The target was the ribosomal silencing factor RsfS from the Cyanobacteriota/Melainabacteria group.

Target sequence: MENREKLADLEKAEGESLREQRDTSDARLAAYAAANACEEKKAKSVVVLDVSKVTLLADYFVIAGAESAAQVRAIVDNVDDKLRGLGSKPKSIEGKGEGRWVLLDFGHVIVHVLQEKERSFYKIEQFWNHALIVDRQDWVQD

Starting minibinder sequence: MSEEEVKRIKEEIREKIEEILERGEITEEEVEELLKLIREVGRENFLKEMAEMIREDEGVNPGIIPILMFLDPKLVVMLMKLMQ

A model of the two together, with the target as the first chain:
């Protein structure tokens, strides 16, 4: 098998893959970076939801739990720092002072960081369709 | 807007929320319909109604918060403050 034929096959496959992913790739990368930033601060039960077919507000939600207000703030600070490093800054950050439920609005990505007490009481995981959940294997960085 | 009209819109919102909670899903059309009703009745009136619904049945109506996540992220934070 000649190297020229193999290279052409690889280039064709990469071109097709890039076109298929282009619709949401910036938002997806930001959502994945946010999810990994949550895990760096030991966030609990990090979930990424693809909501692009349900709402006009965003393409992705990222939801992370914490055990204390201090941990909520640490997670929020890390998400903010990481996404700013990628060129994404928040339109707003809500709830940071109280540290019970903090929302970071990056436009196409909305990040929710909340204490586990609030998460349990409001049954956050009960409502949404599991088909919206992005498998952890797809976004986790090792 | 009259008190009677506000009451009517609040009832429509409550009925839609209850249907969504029972089904466990929300559609894009329902998001748009709820947002229109919220604009008509005003955010304060809407959030007071949602807080009342949650207090009426802690076992069922806390699912209102996830619905708000699809409507407007600021509403989630505002409701959390009212519930305190």
């Amino acid at each position: 098998m000649e190297n020229r034929e193999k290279l052409a096959d690889l280039e064709k496959a990469e071109g097709e893959s890039l076109r298929e992913q282009r619709d949401t790739s910036d938002a997806r990368l930001a959502a994945y970076a946010a999810a990994n930033a949550c895990e760096e601060k030991k966030a609990k039960s990090v979930v990424v939801l693809d909501v692009s077919k349900v709402t006009l507000l965003a393409d992705y939600f990222v939801i992370a739990g914490a055990e204390s207000a201090a941990q909520v703030r640490a997670i929020v600070d890390n998400v903010d720092d990481k996404l700013r490093g990628l060129g994404s800054k928040p339109k707003s950050i809500e709830g940071k002072g109280e540290g019970r439920w903090v929302l970071l609005d990056f436009g196409h990505v909305i990040v929710h960081v909340l204490q586990e007490k609030e998460r349990s009481f409001y049954k956050i995981e009960q409502f949404w369709n599991h088909a919206l959940i992005v498998d952890r294997q797809d976004w986790v960085q090792d | 807007m009259s008190e009677e009209e506000v009451k009517r819109i609040k009832e429509e919102i409550r009925e839609k929320i209850e249907e969504i909670l029972e089904r466990g899903e929300i559609t894009e059309e329902e998001v748009e319909e709820l947002l229109k009703l919220i604009r008509e009745v005003g955010r304060e009136n809407f959030l007071k109604e949602m807080a009342e619904m949650i207090r009426e049945d802690e076992g069922v109506n806390p699912g209102i918060i996830p619905i708000l996540m699809f409507l407007d992220p600021k509403l989630v934070v505002m409701l959390m403050k009212l519930m305190q």

All structures were computed, and so was every verdict on whether a change strengthened, weakened or preserved binding; nothing was measured.

## Mutant 1: positions 27, 58, 72 and 80

The starting binder, initially the running best, received Thr27→Ile, Glu58→Phe, Asp72→Ile and Met80→Leu. Loop residues Thr27 and Asp72 had grazed target Val54 and Leu57 respectively, Glu58 had no steady partner, and Met80 had packed against target Trp101 and Tyr122.

Relative to the running best, predicted binding deteriorated sharply. No reliable complex emerged, and the mutant was dropped. Making three polar loop positions hydrophobic may have been costly, but no replacement could be singled out.

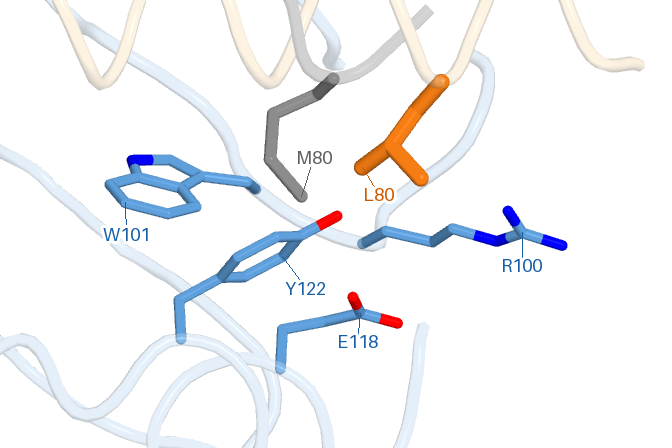
Met80→Leu near target Trp101 and Tyr122, with the old side chain gray, the new one orange and target residues blue. Dashes in these pictures mark polar contacts in a single prediction; a bond that most other predictions lack is treated as absent in the text.

## Mutant 2: positions 54 and 71

Ile54→Phe and Leu71→Phe put aromatic rings into two binder helices. Ile54 had made no lasting target contact, and Leu71 had only brushed target Leu57.

Applied to the running best, the pair was predicted to disfavor binding strongly. The binder could not be placed with confidence. Such sparse contacts did not explain the loss, though the rings may have disturbed the binder's own packing.

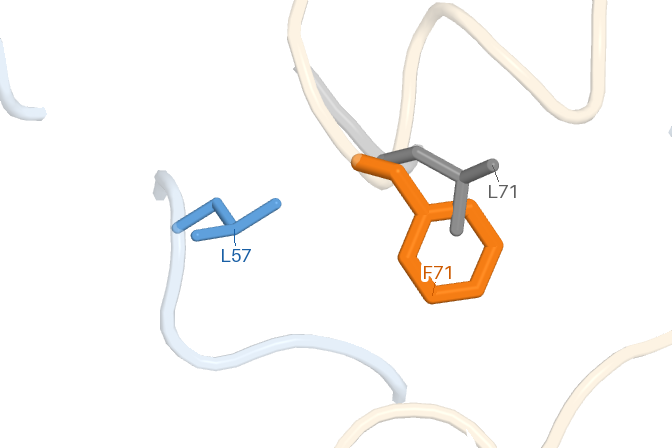
Leu71→Phe beside target Leu57.

## Mutant 3: position 69

Met69→Trp altered a residue in binder helix 4 that had nestled against target Phe61, Ile63 and His112.

This binder was expected to bind far less avidly than the running best, and its position on the target became uncertain. A rigid indole probably could not fit where flexible methionine had.

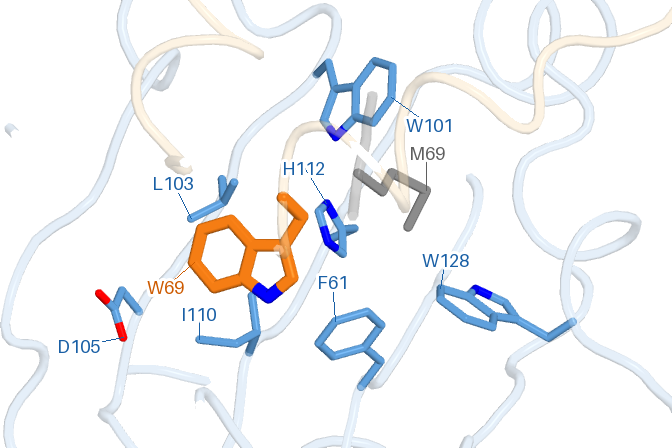
Met69→Trp among target Phe61, Trp101, His112 and Trp128.

## Mutant 4: positions 66 and 84

Pro66→Leu came with Gln84→Lys. Pro66, in helix 4, had rested on target Ile124 and Phe127, while the terminal Gln84 had skimmed target Glu98 and Arg100.

Predicted binding went down steeply, with no trustworthy arrangement of the chains. Losing proline's compact ring and backbone restraint was the likelier cause, although it was not tested alone.

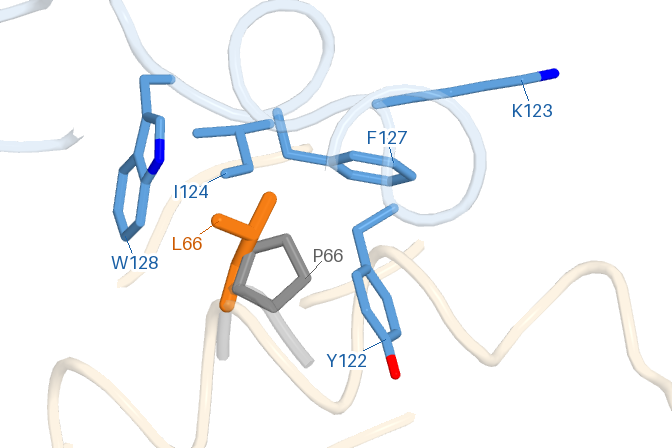
Pro66→Leu near target Ile124, Phe127 and Trp128.

## Mutant 5: positions 58, 62, 65 and 70

The replacements were Glu58→His, Pro62→Asn, Ile65→Val and Phe70→Met. Glu58 had no steady partner, and Pro62 had grazed target Tyr122. Ile65 had packed against target Trp101, Tyr122 and Ile124. Phe70 had covered target Val51, Val54, Thr55 and Phe61, with a backbone hydrogen bond to Thr55.

Against the running best, predicted binding was stronger, and all four were carried forward. His58 found no partner, Asn62 reached target Lys123, and Val65 kept isoleucine's neighbors. Met70 retained the hydrogen bond and most of the packing while adding target Trp128, and binder Val77 met target Leu103. A pliable methionine may have suited this hydrophobic patch, but the credit belonged to the set.

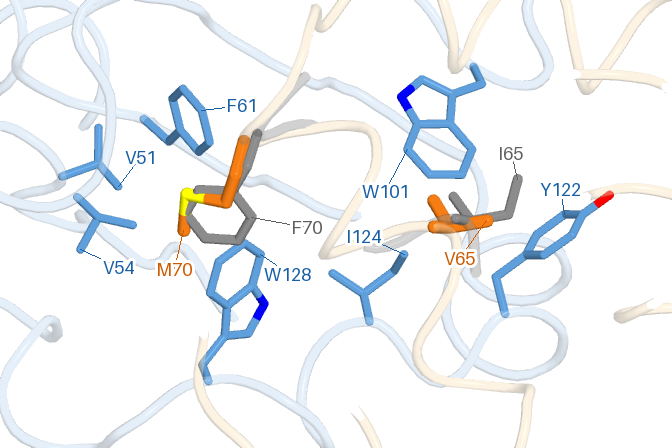
Phe70→Met and Ile65→Val with target Phe61, Trp101, Tyr122, Ile124 and Trp128.

## Mutant 6: positions 26 and 69

Ile26→Val shortened a loop residue that had leaned on target Phe127. Met69→Tyr changed one that had contacted target Phe61, Ile63, His112 and Trp128.

Predicted binding deteriorated greatly relative to the running best. Val26 no longer reached the target. Tyr69 hydrogen-bonded to His112 but lost Ile63, and the binder shifted, giving up contacts with target Val51, Val54 and Lys123. As with tryptophan, a ring at 69 seemed poorly accommodated, though the shorter Val26 may have contributed.

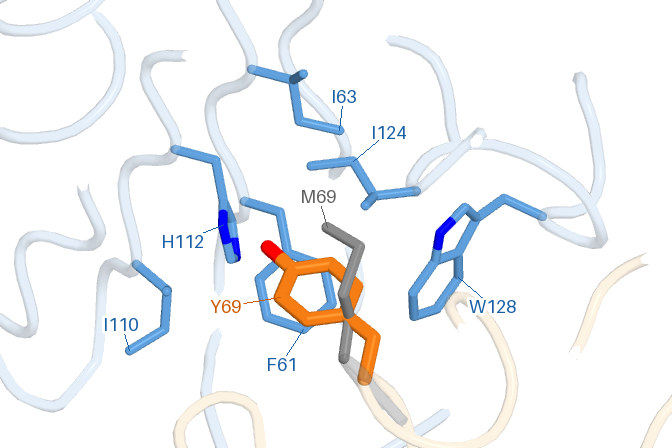
Met69→Tyr near target Phe61, Ile63, His112 and Trp128.

## Mutant 7: positions 65 and 70

Val65→Thr and Met70→Lys made helix 4 more polar. Val65 had sat against target Trp101, Tyr122 and Ile124, and Met70 against target Val51, Val54, Phe61 and Trp128.

Applied to the running best, these were computed to disfavor binding heavily. The binder moved, leaving Thr65 without a steady contact and Lys70 just grazing target Leu57. Burying a hydroxyl or a charge among nonpolar groups costs hydration, which probably explained the retreat.

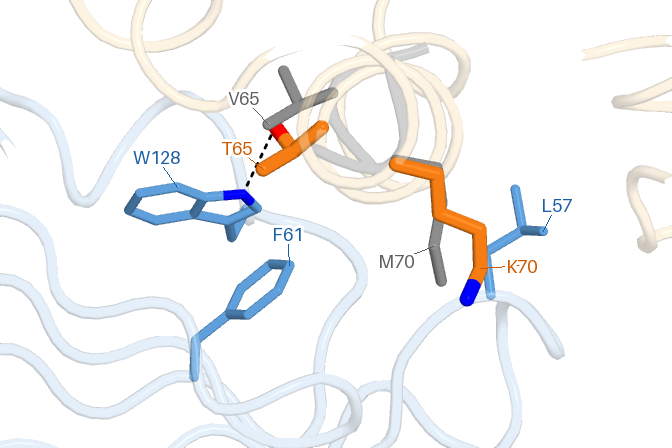
Met70→Lys and Val65→Thr with target Leu57, Phe61 and Trp128, the old binder superimposed on the new pose.

## Mutant 8: positions 80 and 83

Met80→Leu and Met83→Asn both lay in helix 5. Met80 had packed against target Trp101 and Tyr122, and Met83 had lightly touched Tyr122.

This binder was expected to bind less avidly than the running best. Both positions kept their partners, although binder Asn62 lost target Lys123. The contacts explained little; methionine may simply have fitted the aromatic surface more closely.

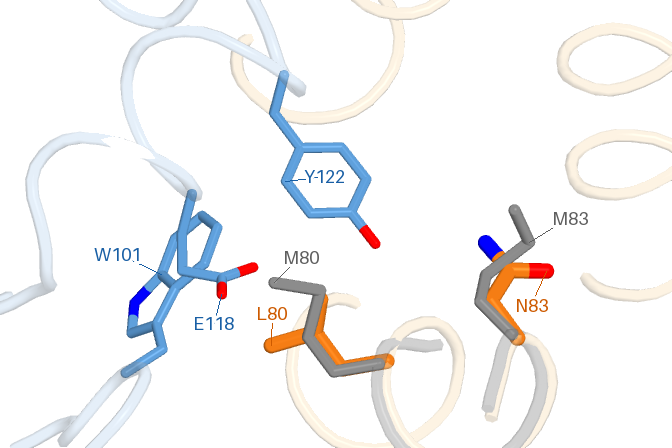
Met80→Leu and Met83→Asn near target Trp101 and Tyr122.

## Mutant 9: position 63

Gly63→Trp enlarged a binder loop residue that had only just reached target Phe127.

Predicted binding went down markedly. Trp63 packed against target Gln126 and Phe127, but binder Met69 lost target Trp128. The loop may have needed glycine's small size or backbone freedom to seat the adjoining helix.

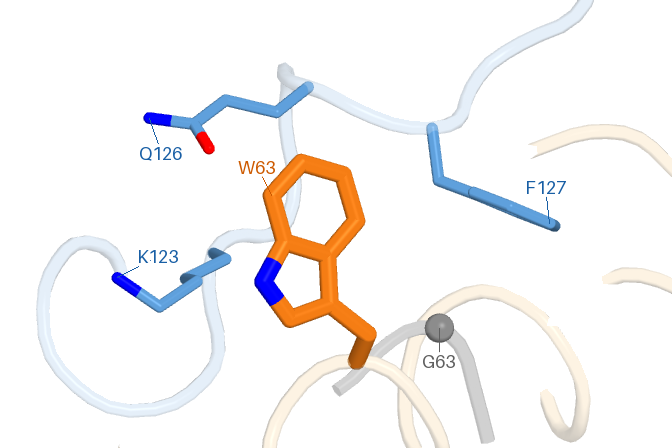
Gly63→Trp beside target Gln126 and Phe127.

## Mutant 10: position 73

Pro73→Thr changed a helix 5 residue that had rested on Leu103 and Ile110 in the target's strands.

Compared with the running best, modelled binding was stronger, and Thr73 was kept. It held the same partners while its neighbors adjusted. Binder Met69 traded target Ile63 for Ile124, Val76 took over target Leu103 from Val77, and Met83 settled on target Tyr122. Removing proline's constraint perhaps let the helices seat more comfortably.

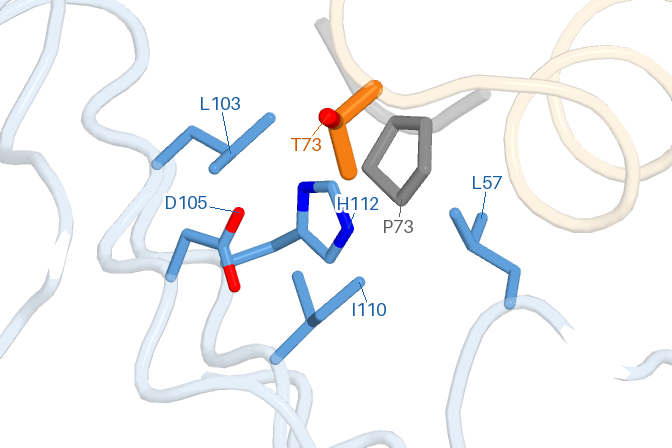
Pro73→Thr near target Leu103 and Ile110.

## Mutant 11: positions 66 and 70

Pro66→Arg accompanied Met70→Ser. Pro66 had contacted target Ile124, Phe127 and Trp128, and Met70 target Val51, Thr55, Phe61 and Trp128.

Relative to the running best, predicted binding deteriorated severely, and no dependable complex was found. Arginine brought charge to a hydrophobic surface and serine removed nonpolar bulk; either could have been responsible.

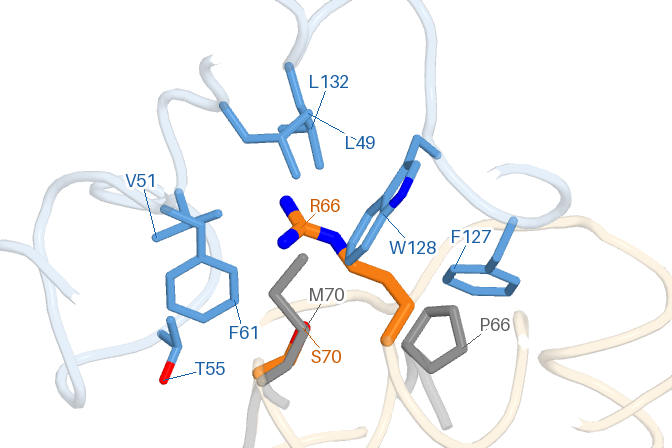
Pro66→Arg and Met70→Ser near target Phe61, Phe127 and Trp128, the mutant overlaid on the earlier pose.

## Mutant 12: positions 25 and 84

Glu25→Leu and Gln84→Glu lay at the interface's edges. Glu25 had hydrogen-bonded to target Asn129, and Gln84 had brushed target Glu98.

Applied to the running best, the pair was predicted to disfavor binding. Leu25 touched Asn129 without the hydrogen bond, Glu84 skimmed target Glu98 and Arg100, and binder Met83 left target Tyr122. The lost bond or the loosened helix end may have mattered.

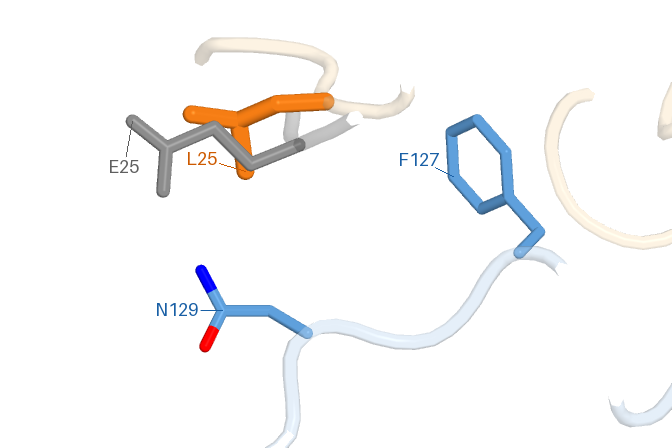
Glu25→Leu beside target Phe127 and Asn129.

## Mutant 13: positions 31 and 77

Val31→Tyr was combined with Val77→Arg. Val31, in helix 2, had grazed target Val54 and Thr55, while Val77, in helix 5, had lain against target Glu94.

This binder was expected to bind much less avidly than the running best. Arg77 kept Glu94 and formed a salt bridge with target Asp105, but Tyr31 found no partner, and binder Ile26 and Asn62 lost target Phe127 and Lys123. The bridge apparently could not offset disruption elsewhere, possibly caused by the bulky tyrosine.

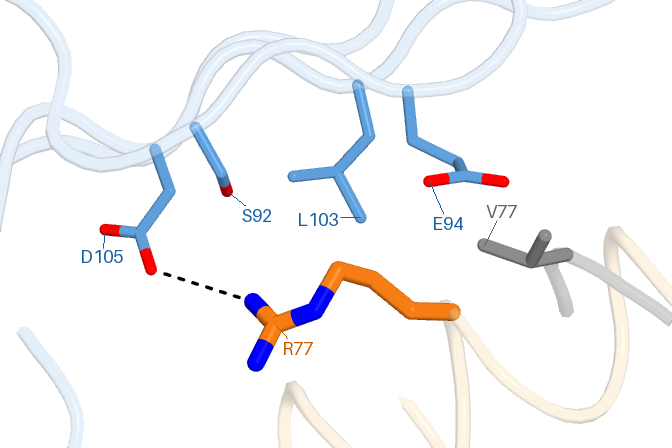
Val77→Arg near target Glu94 and Asp105.

## Mutant 14: position 72

Asp72→Met altered the link between binder helices 4 and 5, where aspartate had made only glancing contact with target Leu57.

Predicted binding went down drastically, and the binder had no well-defined placement. Aspartate often caps the start of a helix, so its role may have been structural. That would also fit mutant 1, which carried isoleucine here.

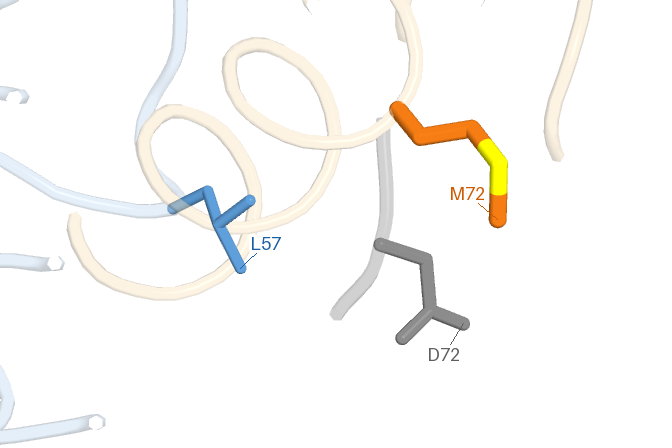
Asp72→Met beside target Leu57, the mutant overlaid on the earlier pose.

## Mutant 15: positions 77 and 81

Val77→Glu and Lys81→Arg lay one turn apart on helix 5. Val77 had touched target Glu94, and Lys81 had no steady partner.

Set against the running best, predicted binding was stronger, and both were carried forward. Glu77 hydrogen-bonded to target Ser92, and Arg81 packed against Glu94 and formed a salt bridge with it. Glu77 also sat near the like charges of target Glu94 and Asp105, a repulsion that arginine may have tempered. Neither replacement was tested alone.

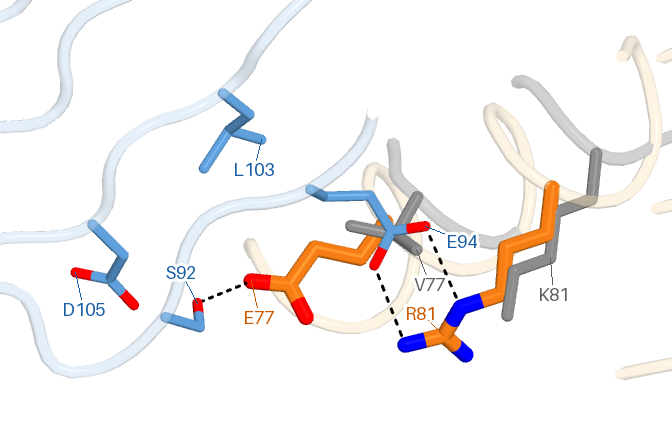
Val77→Glu and Lys81→Arg with target Ser92, Glu94 and Asp105.

## Mutant 16: positions 65, 71, 77 and 81

This mutant combined Val65→Ile, Leu71→Phe, Glu77→Lys and Arg81→Gln. Val65 had contacted target Trp101, Tyr122 and Ile124, and Leu71 had brushed target Leu57. Glu77 and Arg81 had bonded to target Ser92 and Glu94 respectively.

Predicted binding deteriorated substantially relative to the running best. Ile65 and Phe71 kept their partners. Lys77 retained the Ser92 bond and bridged to target Asp105, but Gln81 scarcely reached Glu94, and binder Ile26 and Met69 lost target Phe127 and Ile124. Losing the Glu94 bridge was a plausible cause, as was Phe71, shared with mutant 2.

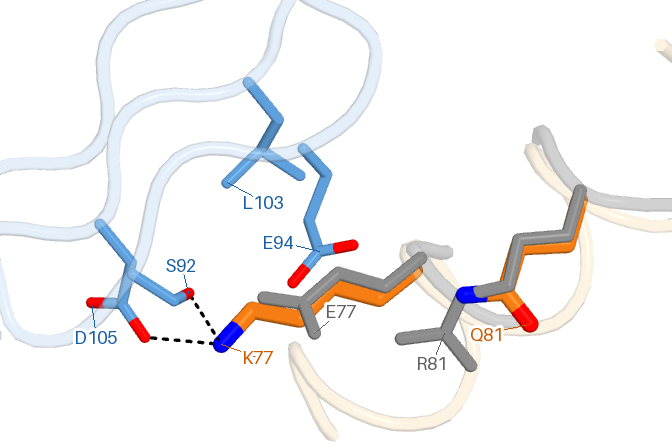
Glu77→Lys and Arg81→Gln with target Ser92, Glu94 and Asp105.

## Mutant 17: position 71

Leu71→Pro changed a helix 4 residue that had made little contact beyond brushing target Leu57.

Applied to the running best, it was computed to disfavor binding strongly, leaving no credible complex. Proline cannot donate a backbone hydrogen bond and probably distorted the helix. Together with the phenylalanine mutants, this suggested that Leu71 supported the binder's own fold.

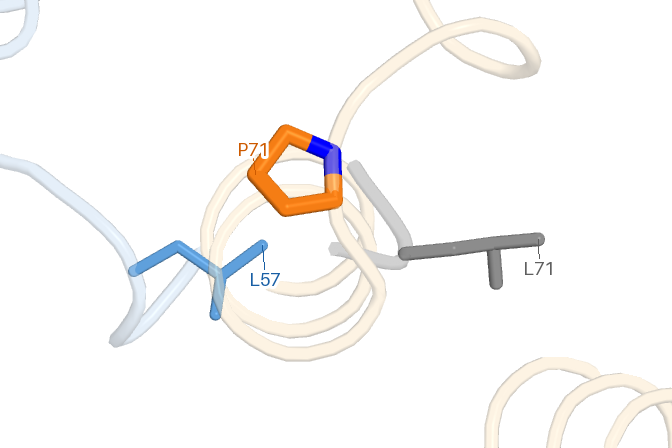
Leu71→Pro beside target Leu57, the mutant overlaid on the earlier pose.

## Mutant 18: positions 25, 57, 62 and 65

The replacements were Glu25→Arg, Asp57→Ser, Asn62→Gln and Val65→Thr. Glu25 had grazed target Phe127, Asp57 had formed a salt bridge with target Lys123, and Asn62 had touched Lys123 and Gln126. Val65 had packed against target Trp101, Tyr122 and Ile124.

This binder was expected to bind far less avidly than the running best. Arg25 stayed peripheral, Ser57 lost the bridge, Gln62 traded Gln126 for target Phe121, and Thr65 lost Ile124. Binder Ile54 also left target Phe121 and Tyr122. These losses probably outweighed the contacts regained around target Val51, Val54 and Thr55.

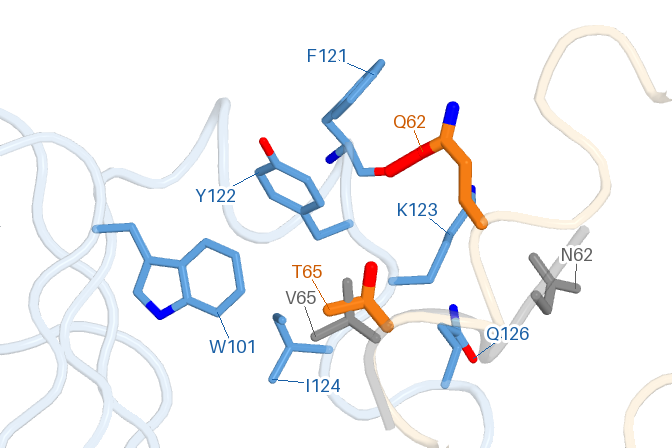
Val65→Thr and Asn62→Gln near target Phe121, Tyr122, Lys123 and Ile124.

## Mutant 19: positions 65, 66, 70 and 81

Val65→Ile, Pro66→Lys, Met70→Lys and Arg81→Lys were made together. Val65 had contacted target Trp101, Tyr122 and Ile124; Pro66 target Ile124, Phe127 and Trp128; and Met70 target Val54, Thr55 and Trp128. Arg81 had bridged to target Glu94.

Predicted binding went down sharply, and no convincing complex remained. Since Ile65 and Lys81 had been tolerated in the starting binder, the lysines at 66 and 70, facing hydrophobic surface, were the likelier causes.

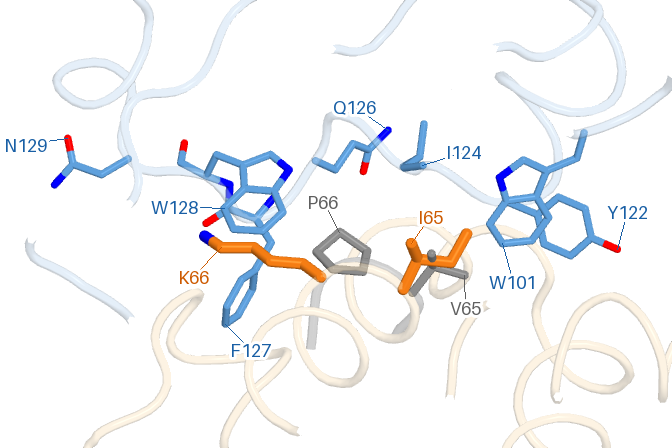
Pro66→Lys and Val65→Ile near target Trp101, Ile124, Phe127 and Trp128, the mutant overlaid on the earlier pose.

## What the predictions favored

Mutant 15 was the overall best, with a confidently modelled interface and predicted binding far better than the start. It carried Glu58→His, Pro62→Asn, Ile65→Val, Phe70→Met, Pro73→Thr, Val77→Glu and Lys81→Arg.

Final sequence: MSEEEVKRIKEEIREKIEEILERGEITEEEVEELLKLIREVGRENFLKEMAEMIREDHGVNNGIVPILMMLDTKLVEMLMRLMQ

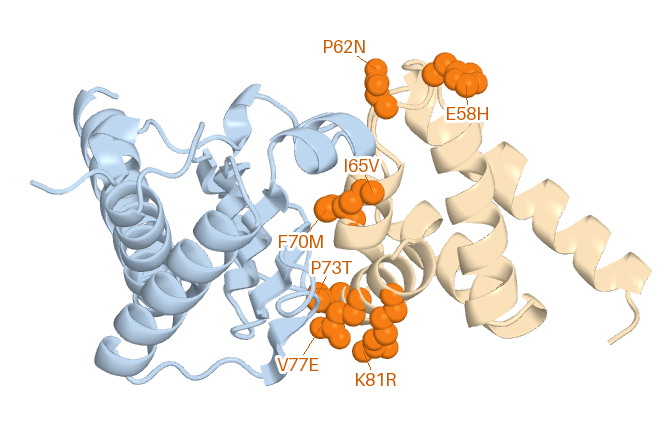
The final complex, with the target pale blue, the binder pale orange and the side chains that differ from the start as orange spheres.

The predictions favored a closely fitted nonpolar face on binder helix 4. Val65 and Pro66 supplied compact side chains for target Trp101, Tyr122, Ile124 and Phe127, while flexible Met69 and Met70 covered target Phe61, His112, Val54 and Trp128. Binder Ile20, Ile26 and Ile67 added packing on target Phe127. On helix 5, threonine was preferred to proline at 73, against target Leu103, and hydrophobic Val76, Met80 and Met83 extended the contact over target Trp101, Phe121 and Tyr122.

At the rim, the favored design paired binder Asp57 with target Lys123, Glu77 with target Ser92, and Arg81 with target Glu94.

The predictions argued against aromatic rings at binder position 69, polar or charged side chains at 65, 66 and 70, and replacing Gly63, Leu71 or Asp72 despite their slight target contact. Many of these preferences rested on combined replacements, and a new hydrogen bond or salt bridge did not rescue mutants that lost packing elsewhere.